Engineer: The binder covers a mostly helical surface, hydrophobic in the middle and charged around the rim, on a DUF2384 domain-containing protein from Thalassospira.

The target sequence, possibly a single domain, is: SPGKWRGAQRPNYRGRVNVDQMLRLSALIGIYRCLELYFDTPIARSWILLPNQGPLFAGDKPVERMIDRGLPYMLSVRHYLEDRLEGS

The starting 67-residue minibinder is: MKIRRIIREIIEILEELLSSLEKSSSSNPKKKKRIKEAKEIIKLFKELLDQGPSDEEFSEIIRDLPQ

Backbone model:
């Protein structure tokens, strides 16, 4: 423990959120940011919450599929959305 | 910085998901897992917001992540 380190007394996000958890949060932030670049806020929310027939979602709700499959799938969704923005 | 707004929007989406899942009378194991996971994600995002990081601190947190 860095007991001599002055920063050890500050709130530390890394102390409460491990690397895997932070990666998931980052992926979700990136996904939502991409959706808002495409859509107004109400549509971005609907895109996440409602069944989606696109190839990544196969009729499932994106939010449920992301929760079920975890970080690798979340990263795939983010990459997919980022590619569509760059390709336009 | 719009990161805090995005976090709040994601929390609202997850709370809407929870409301929908909890209204279902199903005892499906996937439902129980989804409720647990959604609550965990909400808790983590709320902790990020409640710590009161400045825009600069949020930028540092996001910069440290593989994005």
């Amino acid at each position: 423990s860095p007991g001599k380190w002055r920063g050890a007394q500050r709130p530390n996000y890394r102390g409460r959120v491990n690397v895997d958890q932070m990666l998931r949060l980052s992926a979700l932030i990136g996904i939502y940011r991409c959706l808002e670049l495409y859509f107004d806020t109400p549509i971005a929310r609907s895109w996440i919450l409602l069944p989606n027939q696109g190839p990544l979602f196969a009729g499932d709700k994106p939010v449920e599929r992301m929760i079920d499959r975890g970080l690798p799938y979340m990263l795939s969704v983010r990459h997919y959305l980022e590619d569509r923005l760059e390709g336009s | 910085m719009k990161i805090r707004r995005i976090i709040r929007e994601i929390i609202e989406i997850l709370e809407e998901l929870l409301s929908s899942l909890e209204k279902s009378s199903s005892s499906n194991p996937k439902k129980k897992k989804r409720i647990k996971e959604a609550k965990e994600i909400i808790k983590l995002f709320k902790e990020l917001l409640d710590q009161g990081p400045s825009d600069e601190e949020f930028s540092e947190i996001i910069r440290d992540l593989p994005q």

Analyst: All structures and binding changes here are a model's predictions, not measurements. Edits are always to the binder, and the parent is the best design so far.

Engineer: Take I10L, L14F and K43R. In the first helix, Ile10 rests on target Leu28, Ile29 and Tyr32, and Leu14 grazes target Val63. Lys43, in the second, has no steady partner.

Analyst: This variant comes out ahead in the prediction and becomes the parent. Leu10 keeps the same neighbours, Arg43 brushes target Gln21, and Phe14 reaches target Leu28, Val63 and Ile67. The ring plausibly fills hydrophobic space that leucine leaves open, though the edits arrive together.

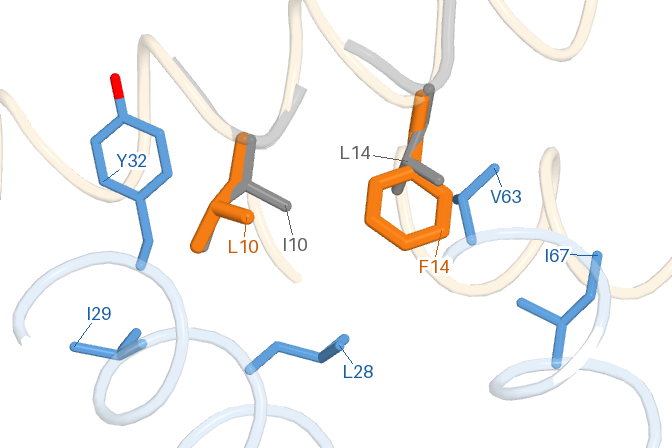
I10L and L14F, with old side chains gray, new ones orange, and target Leu28, Ile29, Tyr32, Val63 and Ile67 blue. Here and below, any dashes link polar atoms that lie close in one sampled model; the text goes by what most predictions agree on, which may be fewer bonds.

Engineer: What about E9K and I61F? Glu9 lies against target Tyr32 and pairs with target Arg45, while third-helix Ile61 touches target Trp5 and Met22.

Analyst: It scores level with the parent, which stays. Lys9 meets target Tyr32 and Thr41, and Phe61 keeps the same partners. Target Arg45 loses its salt bridges to binder positions 9 and 12, so these seem dispensable.

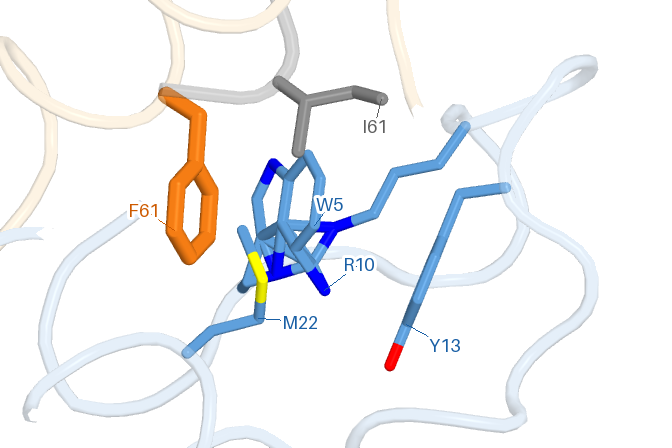
I61F beside target Trp5, Tyr13 and Met22.

Engineer: And E9A, L44G and E47I? Besides Glu9, these replace second-helix Leu44, on target Val17, Gln21 and Leu25, and Glu47, paired with target Arg16.

Analyst: The prediction is about unchanged, and the edits are dropped. Ala9 still touches target Tyr32, Gly44 gives up most contact, and Ile47 leans on target Arg16 and Val17. That packing and a new salt bridge from binder Glu37 to target Arg24 may offset the losses.

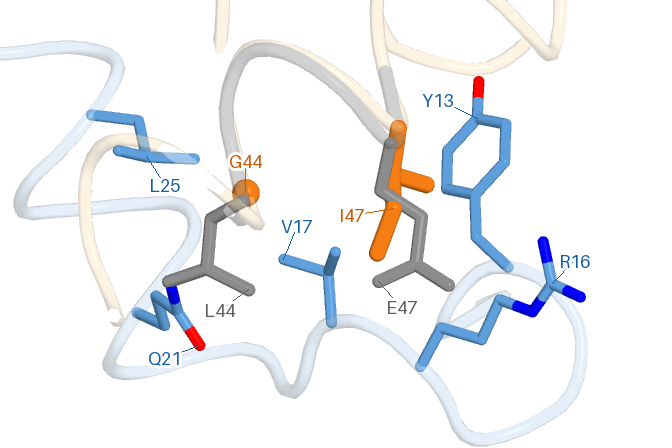
L44G and E47I near target Arg16, Val17, Gln21 and Leu25.

Engineer: Suppose that leucine changes through L44R, alongside Q67L. The binder's terminal Gln67 hydrogen-bonds to target Arg78.

Analyst: The variant scores far below the parent, with no reliable placement from which to read contacts. Since glycine is tolerated at 44, I suspect the cost of pushing a long, charged side chain against target Leu25, but Q67L may contribute.

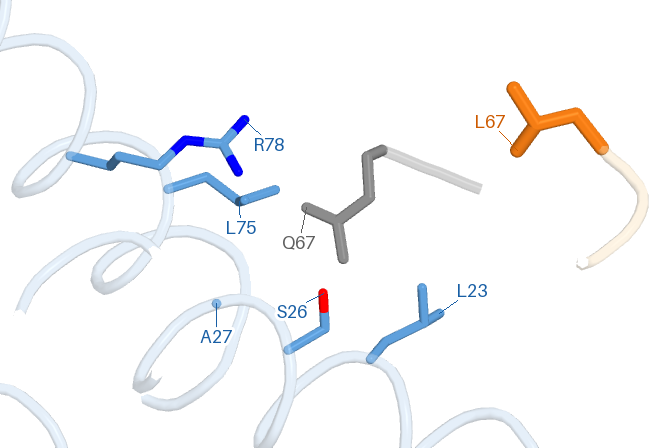
Q67L, with the variant laid onto the parent's pose, near target Leu75 and Arg78.

Engineer: How do L21F, F45L and L65Y fare? Leu21 skims target Glu64, Phe45 covers target Leu25, Leu28 and Ile29, and Leu65, in the tail loop, touches target Met22.

Analyst: They underperform in silico. Phe21 settles against target Glu64, while Tyr65 contacts target Val19, Met22 and Leu23 and hydrogen-bonds to the backbone of target Pro11. Leu45 keeps only target Leu25, so thinner central packing may outweigh those additions.

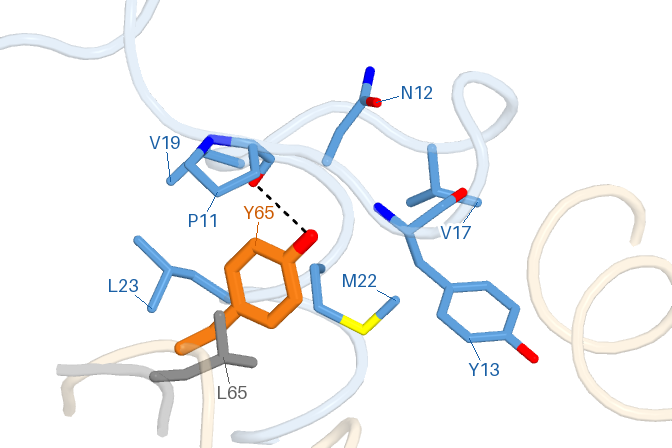
L65Y among target Pro11, Val19, Met22 and Leu23.

Engineer: Consider R34K and D55E. Second-helix Arg34 lies along target Glu64 and Ile67 and forms salt bridges with target Glu64 and Asp68. Asp55 has no lasting contact.

Analyst: It is roughly a tie, so the parent stands. Lys34 keeps both bridges with less packing, and Glu55 stays off the target. Positive charge seems the main requirement at 34.

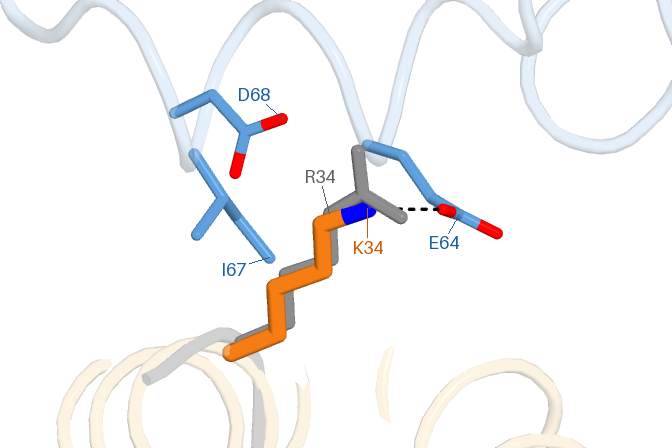
R34K facing target Glu64, Ile67 and Asp68.

Engineer: What of I41L and Q51M, both in the second helix? Ile41 touches target Leu28, and Gln51 touches target Tyr13.

Analyst: This pair outperforms the parent in silico and is carried forward. Leu41 stays on target Leu28, and Met51 spans target Tyr13 and Arg16. Binder Phe58, Ile62 and Leu65 also gain contacts with target Ser26, Met22 and Val19, respectively. Flexible, nonpolar methionine may suit the tyrosine ring and arginine's carbon chain, but neither edit is tested alone.

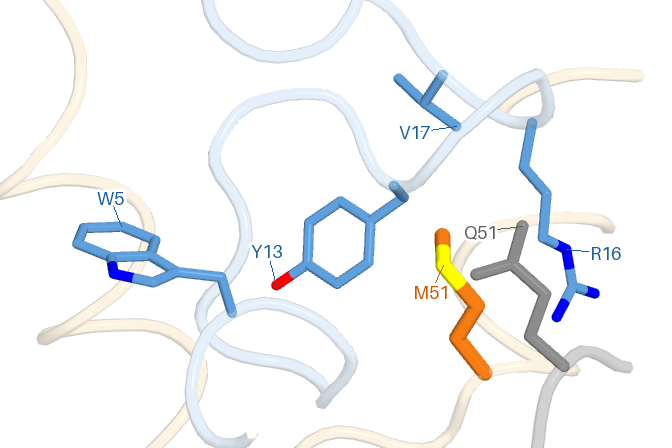
Q51M beside target Tyr13, Arg16 and Val17.

Engineer: Then R5Y and E47S? Arg5 forms a salt bridge with target Glu36, as Glu47 does with target Arg16.

Analyst: The variant scores about the same as the new parent and is not kept. Both replacements only graze those partners, while binder Glu9 gains a hydrogen bond to target Tyr32. Neither bridge looks essential, perhaps because water competes for charges at the rim.

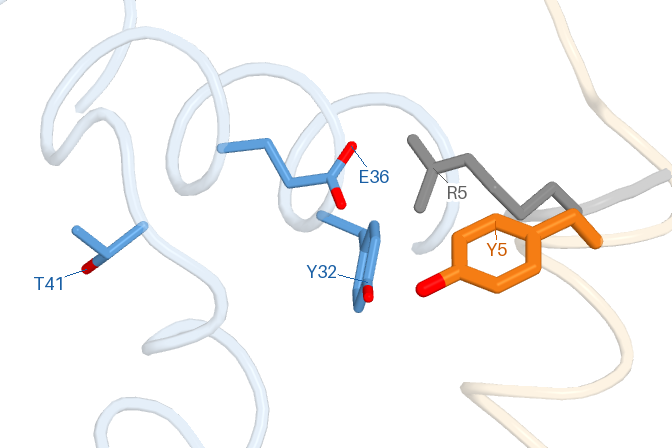
R5Y near target Tyr32, Glu36 and Thr41.

Engineer: How about I62V and L65P? Third-helix Ile62 sits on target Met22 and Ser26, and Leu65 now covers target Val19, Met22 and Leu23.

Analyst: That comes out behind in the prediction. Val62 shifts to target Ile29, with backbone hydrogen bonds to target Ser26 and Arg78, and Pro65 meets target Leu23 and Ser26. Binder Phe58 loses its hold on target Ser26 and Ile29. Proline's restricted backbone may be rearranging this end at the expense of packing.

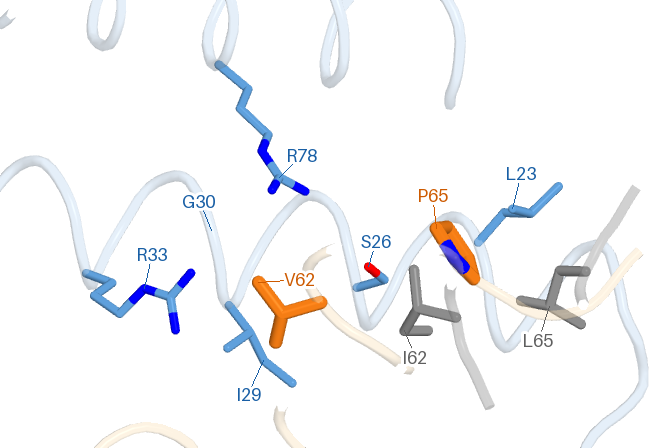
I62V and L65P, with the old binder laid onto the new pose, near target Leu23, Ser26, Ile29 and Arg78.

Engineer: Take F14L with R34K and I62V. Phe14 contacts target Leu28, Val63 and Ile67, Arg34 holds the target's acidic pair, and Ile62 touches target Met22 and Ser26.

Analyst: It scores below the parent. Leu14 scarcely reaches target Val63 and Ile67, Val62 loses target Met22, and Lys34 keeps its bridges. Since R34K is tolerated earlier, the two smaller hydrophobic side chains are the likelier cause.

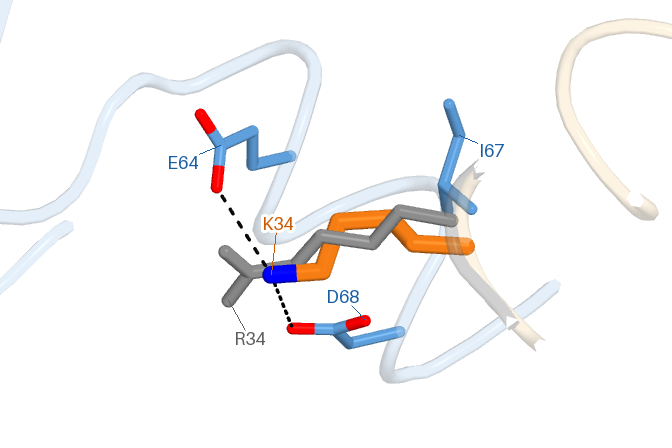
R34K beside target Glu64, Ile67 and Asp68.

Engineer: And R34K with E47I and L65P? Arg34 pairs with target Glu64 and Asp68, Glu47 with target Arg16, and Leu65 covers the patch around target Met22.

Analyst: The combination underperforms in silico. Lys34 stays paired and Ile47 rests on target Arg16, but Pro65 makes no stable contact. The other two edits appear in variants that tie, so suspicion falls on proline.

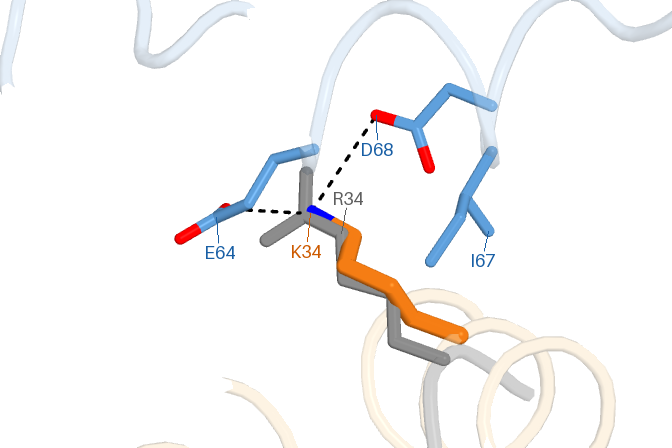
R34K with target Glu64, Ile67 and Asp68 nearby.

Engineer: What happens with E9K and F14N? Glu9 lies on target Tyr32, and Phe14 on target Leu28, Val63 and Ile67.

Analyst: The variant falls far behind in the prediction, and no dependable bound arrangement emerges. E9K is tolerated earlier, which points toward Asn14: a small polar amide is a poor substitute for a ring among hydrocarbon side chains.

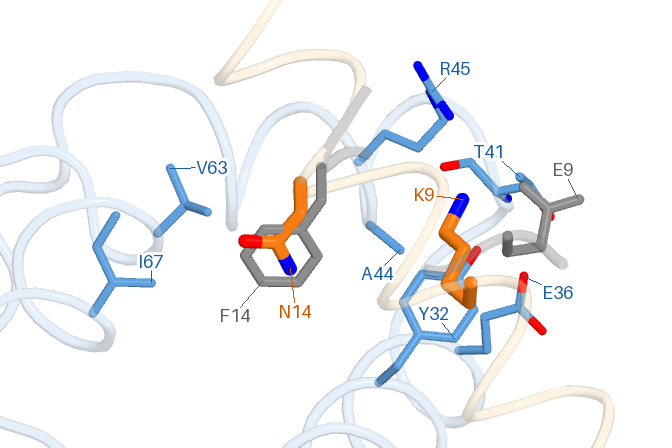
E9K and F14N, with the variant laid onto the parent's pose, near target Tyr32, Arg45, Val63 and Ile67.

Engineer: Consider I6Y, I13V and F45Y. Ile6 touches target Ile29, Tyr32 and Arg33, and Ile13 touches target Tyr32, Arg45, Ile48 and Leu49. Phe45 covers target Leu25, Leu28 and Ile29.

Analyst: They finish about even with the parent, which remains. Tyr6 keeps its neighbours and adds a hydrogen bond to target Glu36, Val13 retains only target Leu49, and Tyr45 holds target Leu25 and Leu28. Gains and losses may cancel, and a ring at 45 seems to preserve more packing than leucine.

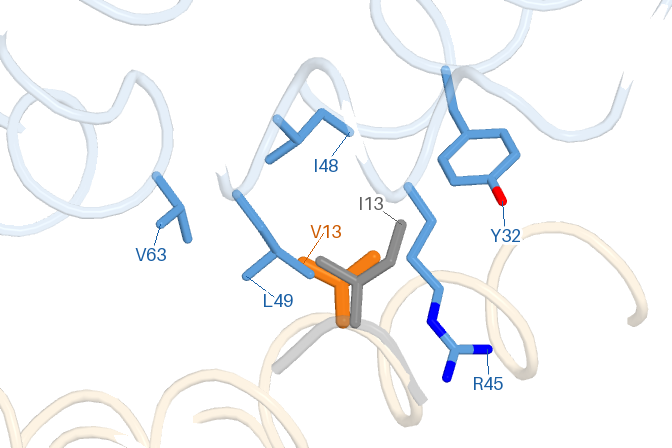
I13V near target Tyr32, Arg45, Ile48 and Leu49.

Engineer: What about I3V, F14M and L48W? Ile3 touches target Ile29, Phe14 spans target Leu28, Val63 and Ile67, and Leu48 meets target Met22 and Leu25.

Analyst: This scores far below the parent. Val3 and Trp48 keep their partners, but Met14 holds only target Val63, and target Arg16 loses binder Glu47, Asp50 and Met51. Both the missing ring and crowding by tryptophan could matter.

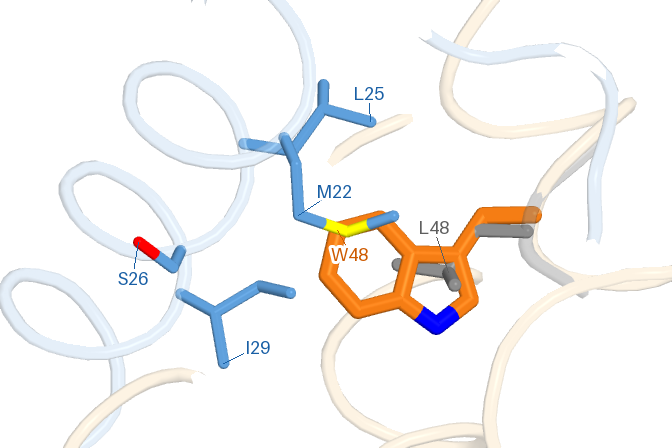
L48W against target Met22, Leu25, Ser26 and Ile29.

Engineer: And M1E, F58T and I62V? Met1 leans on target Arg33, Phe58 on target Ser26 and Ile29, and Ile62 on target Met22 and Ser26.

Analyst: In the prediction, they come out behind. Glu1 forms a salt bridge with target Arg33, but Thr58 loses steady contact and Val62 keeps only target Ser26. A peripheral charge pair apparently cannot replace the third helix's hydrophobic bulk.

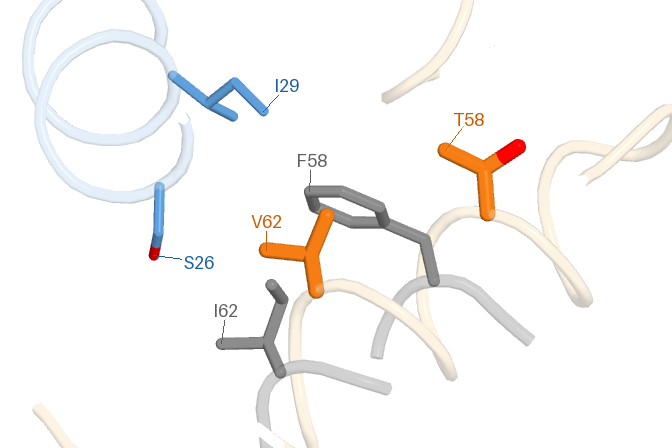
I62V and F58T, with the old binder laid onto the new pose, beside target Ser26 and Ile29.

Engineer: How do K30Y and R34N do? Lys30 pairs with target Asp68, and Arg34 with target Glu64 and Asp68.

Analyst: They underperform the parent in silico. Tyr30 merely brushes target Asp68, and Asn34 touches only target Ile67. Given the tie with lysine at 34, leaving this acidic patch without positive partners is the probable cost.

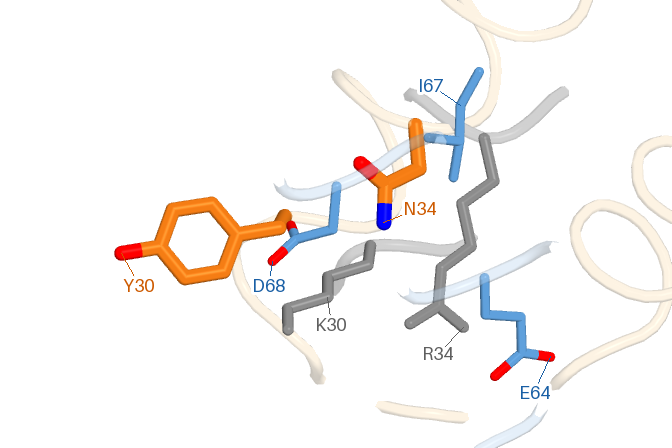
R34N and K30Y opposite target Glu64, Ile67 and Asp68.

Engineer: Take E16K, E60D and L65F. Glu16 pairs with target Arg45 and touches target Leu49, Glu60 has no regular partner, and Leu65 covers target Val19, Met22 and Leu23.

Analyst: The variant scores below the parent. Lys16 loses the bridge, Asp60 grazes target Trp5, and Phe65 trades target Leu23 for Trp5, while binder Phe58 loses its packing. Charge repulsion at 16 or a displaced tail could explain it.

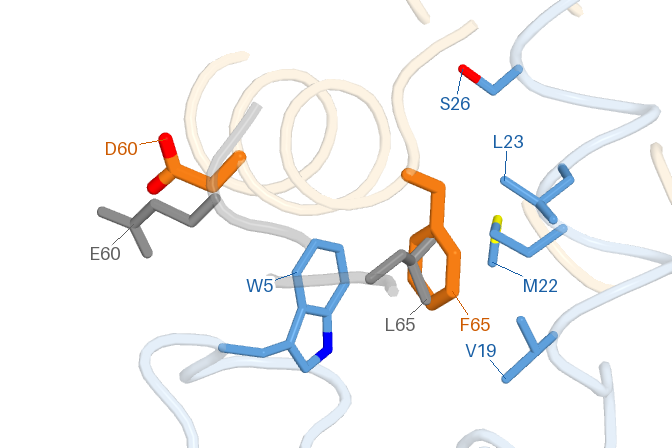
L65F and E60D, with the old binder laid onto the new pose, near target Trp5, Val19, Met22 and Leu23.

Engineer: What of L21F with L65Q? Leu21 skims target Glu64, and Leu65 occupies that same patch around target Met22.

Analyst: It comes out behind in the prediction. Phe21 rests on target Glu64, but Gln65 leaves the patch for faint contacts near target Ser26 and Arg78, and binder Phe58 disengages. Glutamine probably suits that nonpolar site poorly, though L21F may share the blame.

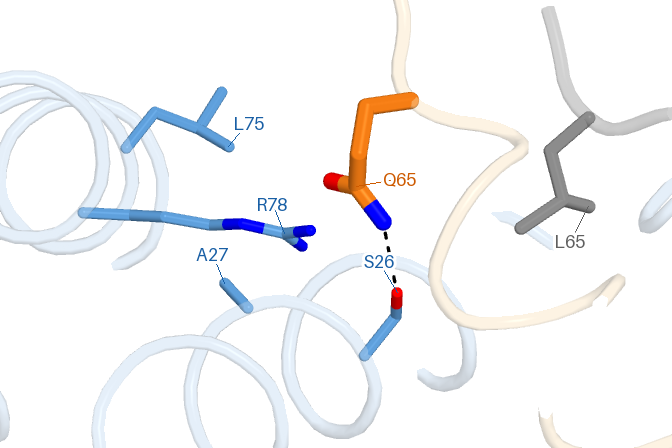
L65Q, with the old binder laid onto the new pose, near target Ser26, Ala27, Leu75 and Arg78.

Engineer: Which design is best overall?

Analyst: The one carrying I10L, L14F, I41L, K43R and Q51M. It scores far above the start, with a confidently predicted interface.

Its sequence is: MKIRRIIRELIEIFEELLSSLEKSSSSNPKKKKRIKEAKELIRLFKELLDMGPSDEEFSEIIRDLPQ

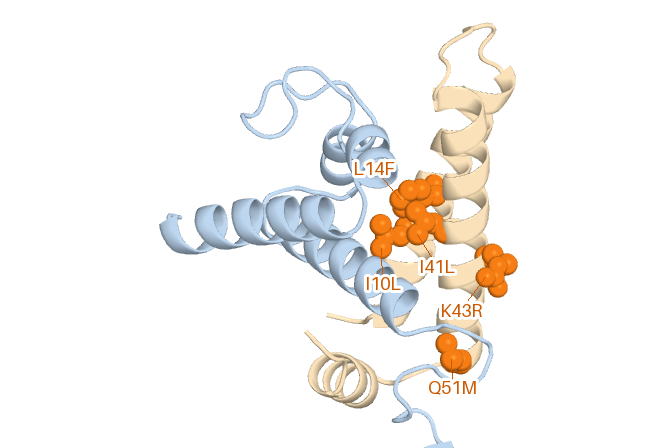
The final complex, with the target pale blue, the binder pale orange and side chains that differ from the start as orange spheres.

Engineer: So what does this target want from a binder?

Analyst: The predictions favor hydrophobic cover over target Leu25, Leu28 and Ile29, supplied by binder Leu10, Leu41, Phe45 and Leu48 among others. They most clearly favor Phe14, whose ring extends that cover to target Val63 and Ile67. Around target Met22 and Ser26 they favor keeping binder Phe58, Ile62 and Leu65, with Met51 against target Tyr13. Binder positions 30 and 34 should offer positive charge to target Glu64 and Asp68, whereas the charges at binder 5, 9 and 47 look replaceable.

They disfavor smaller or polar residues at 14, a trimmed third helix and every tested replacement of Leu65. Arginine at 44 and tryptophan at 48 are also suspect. Because every variant combines edits, each of these preferences remains an inference.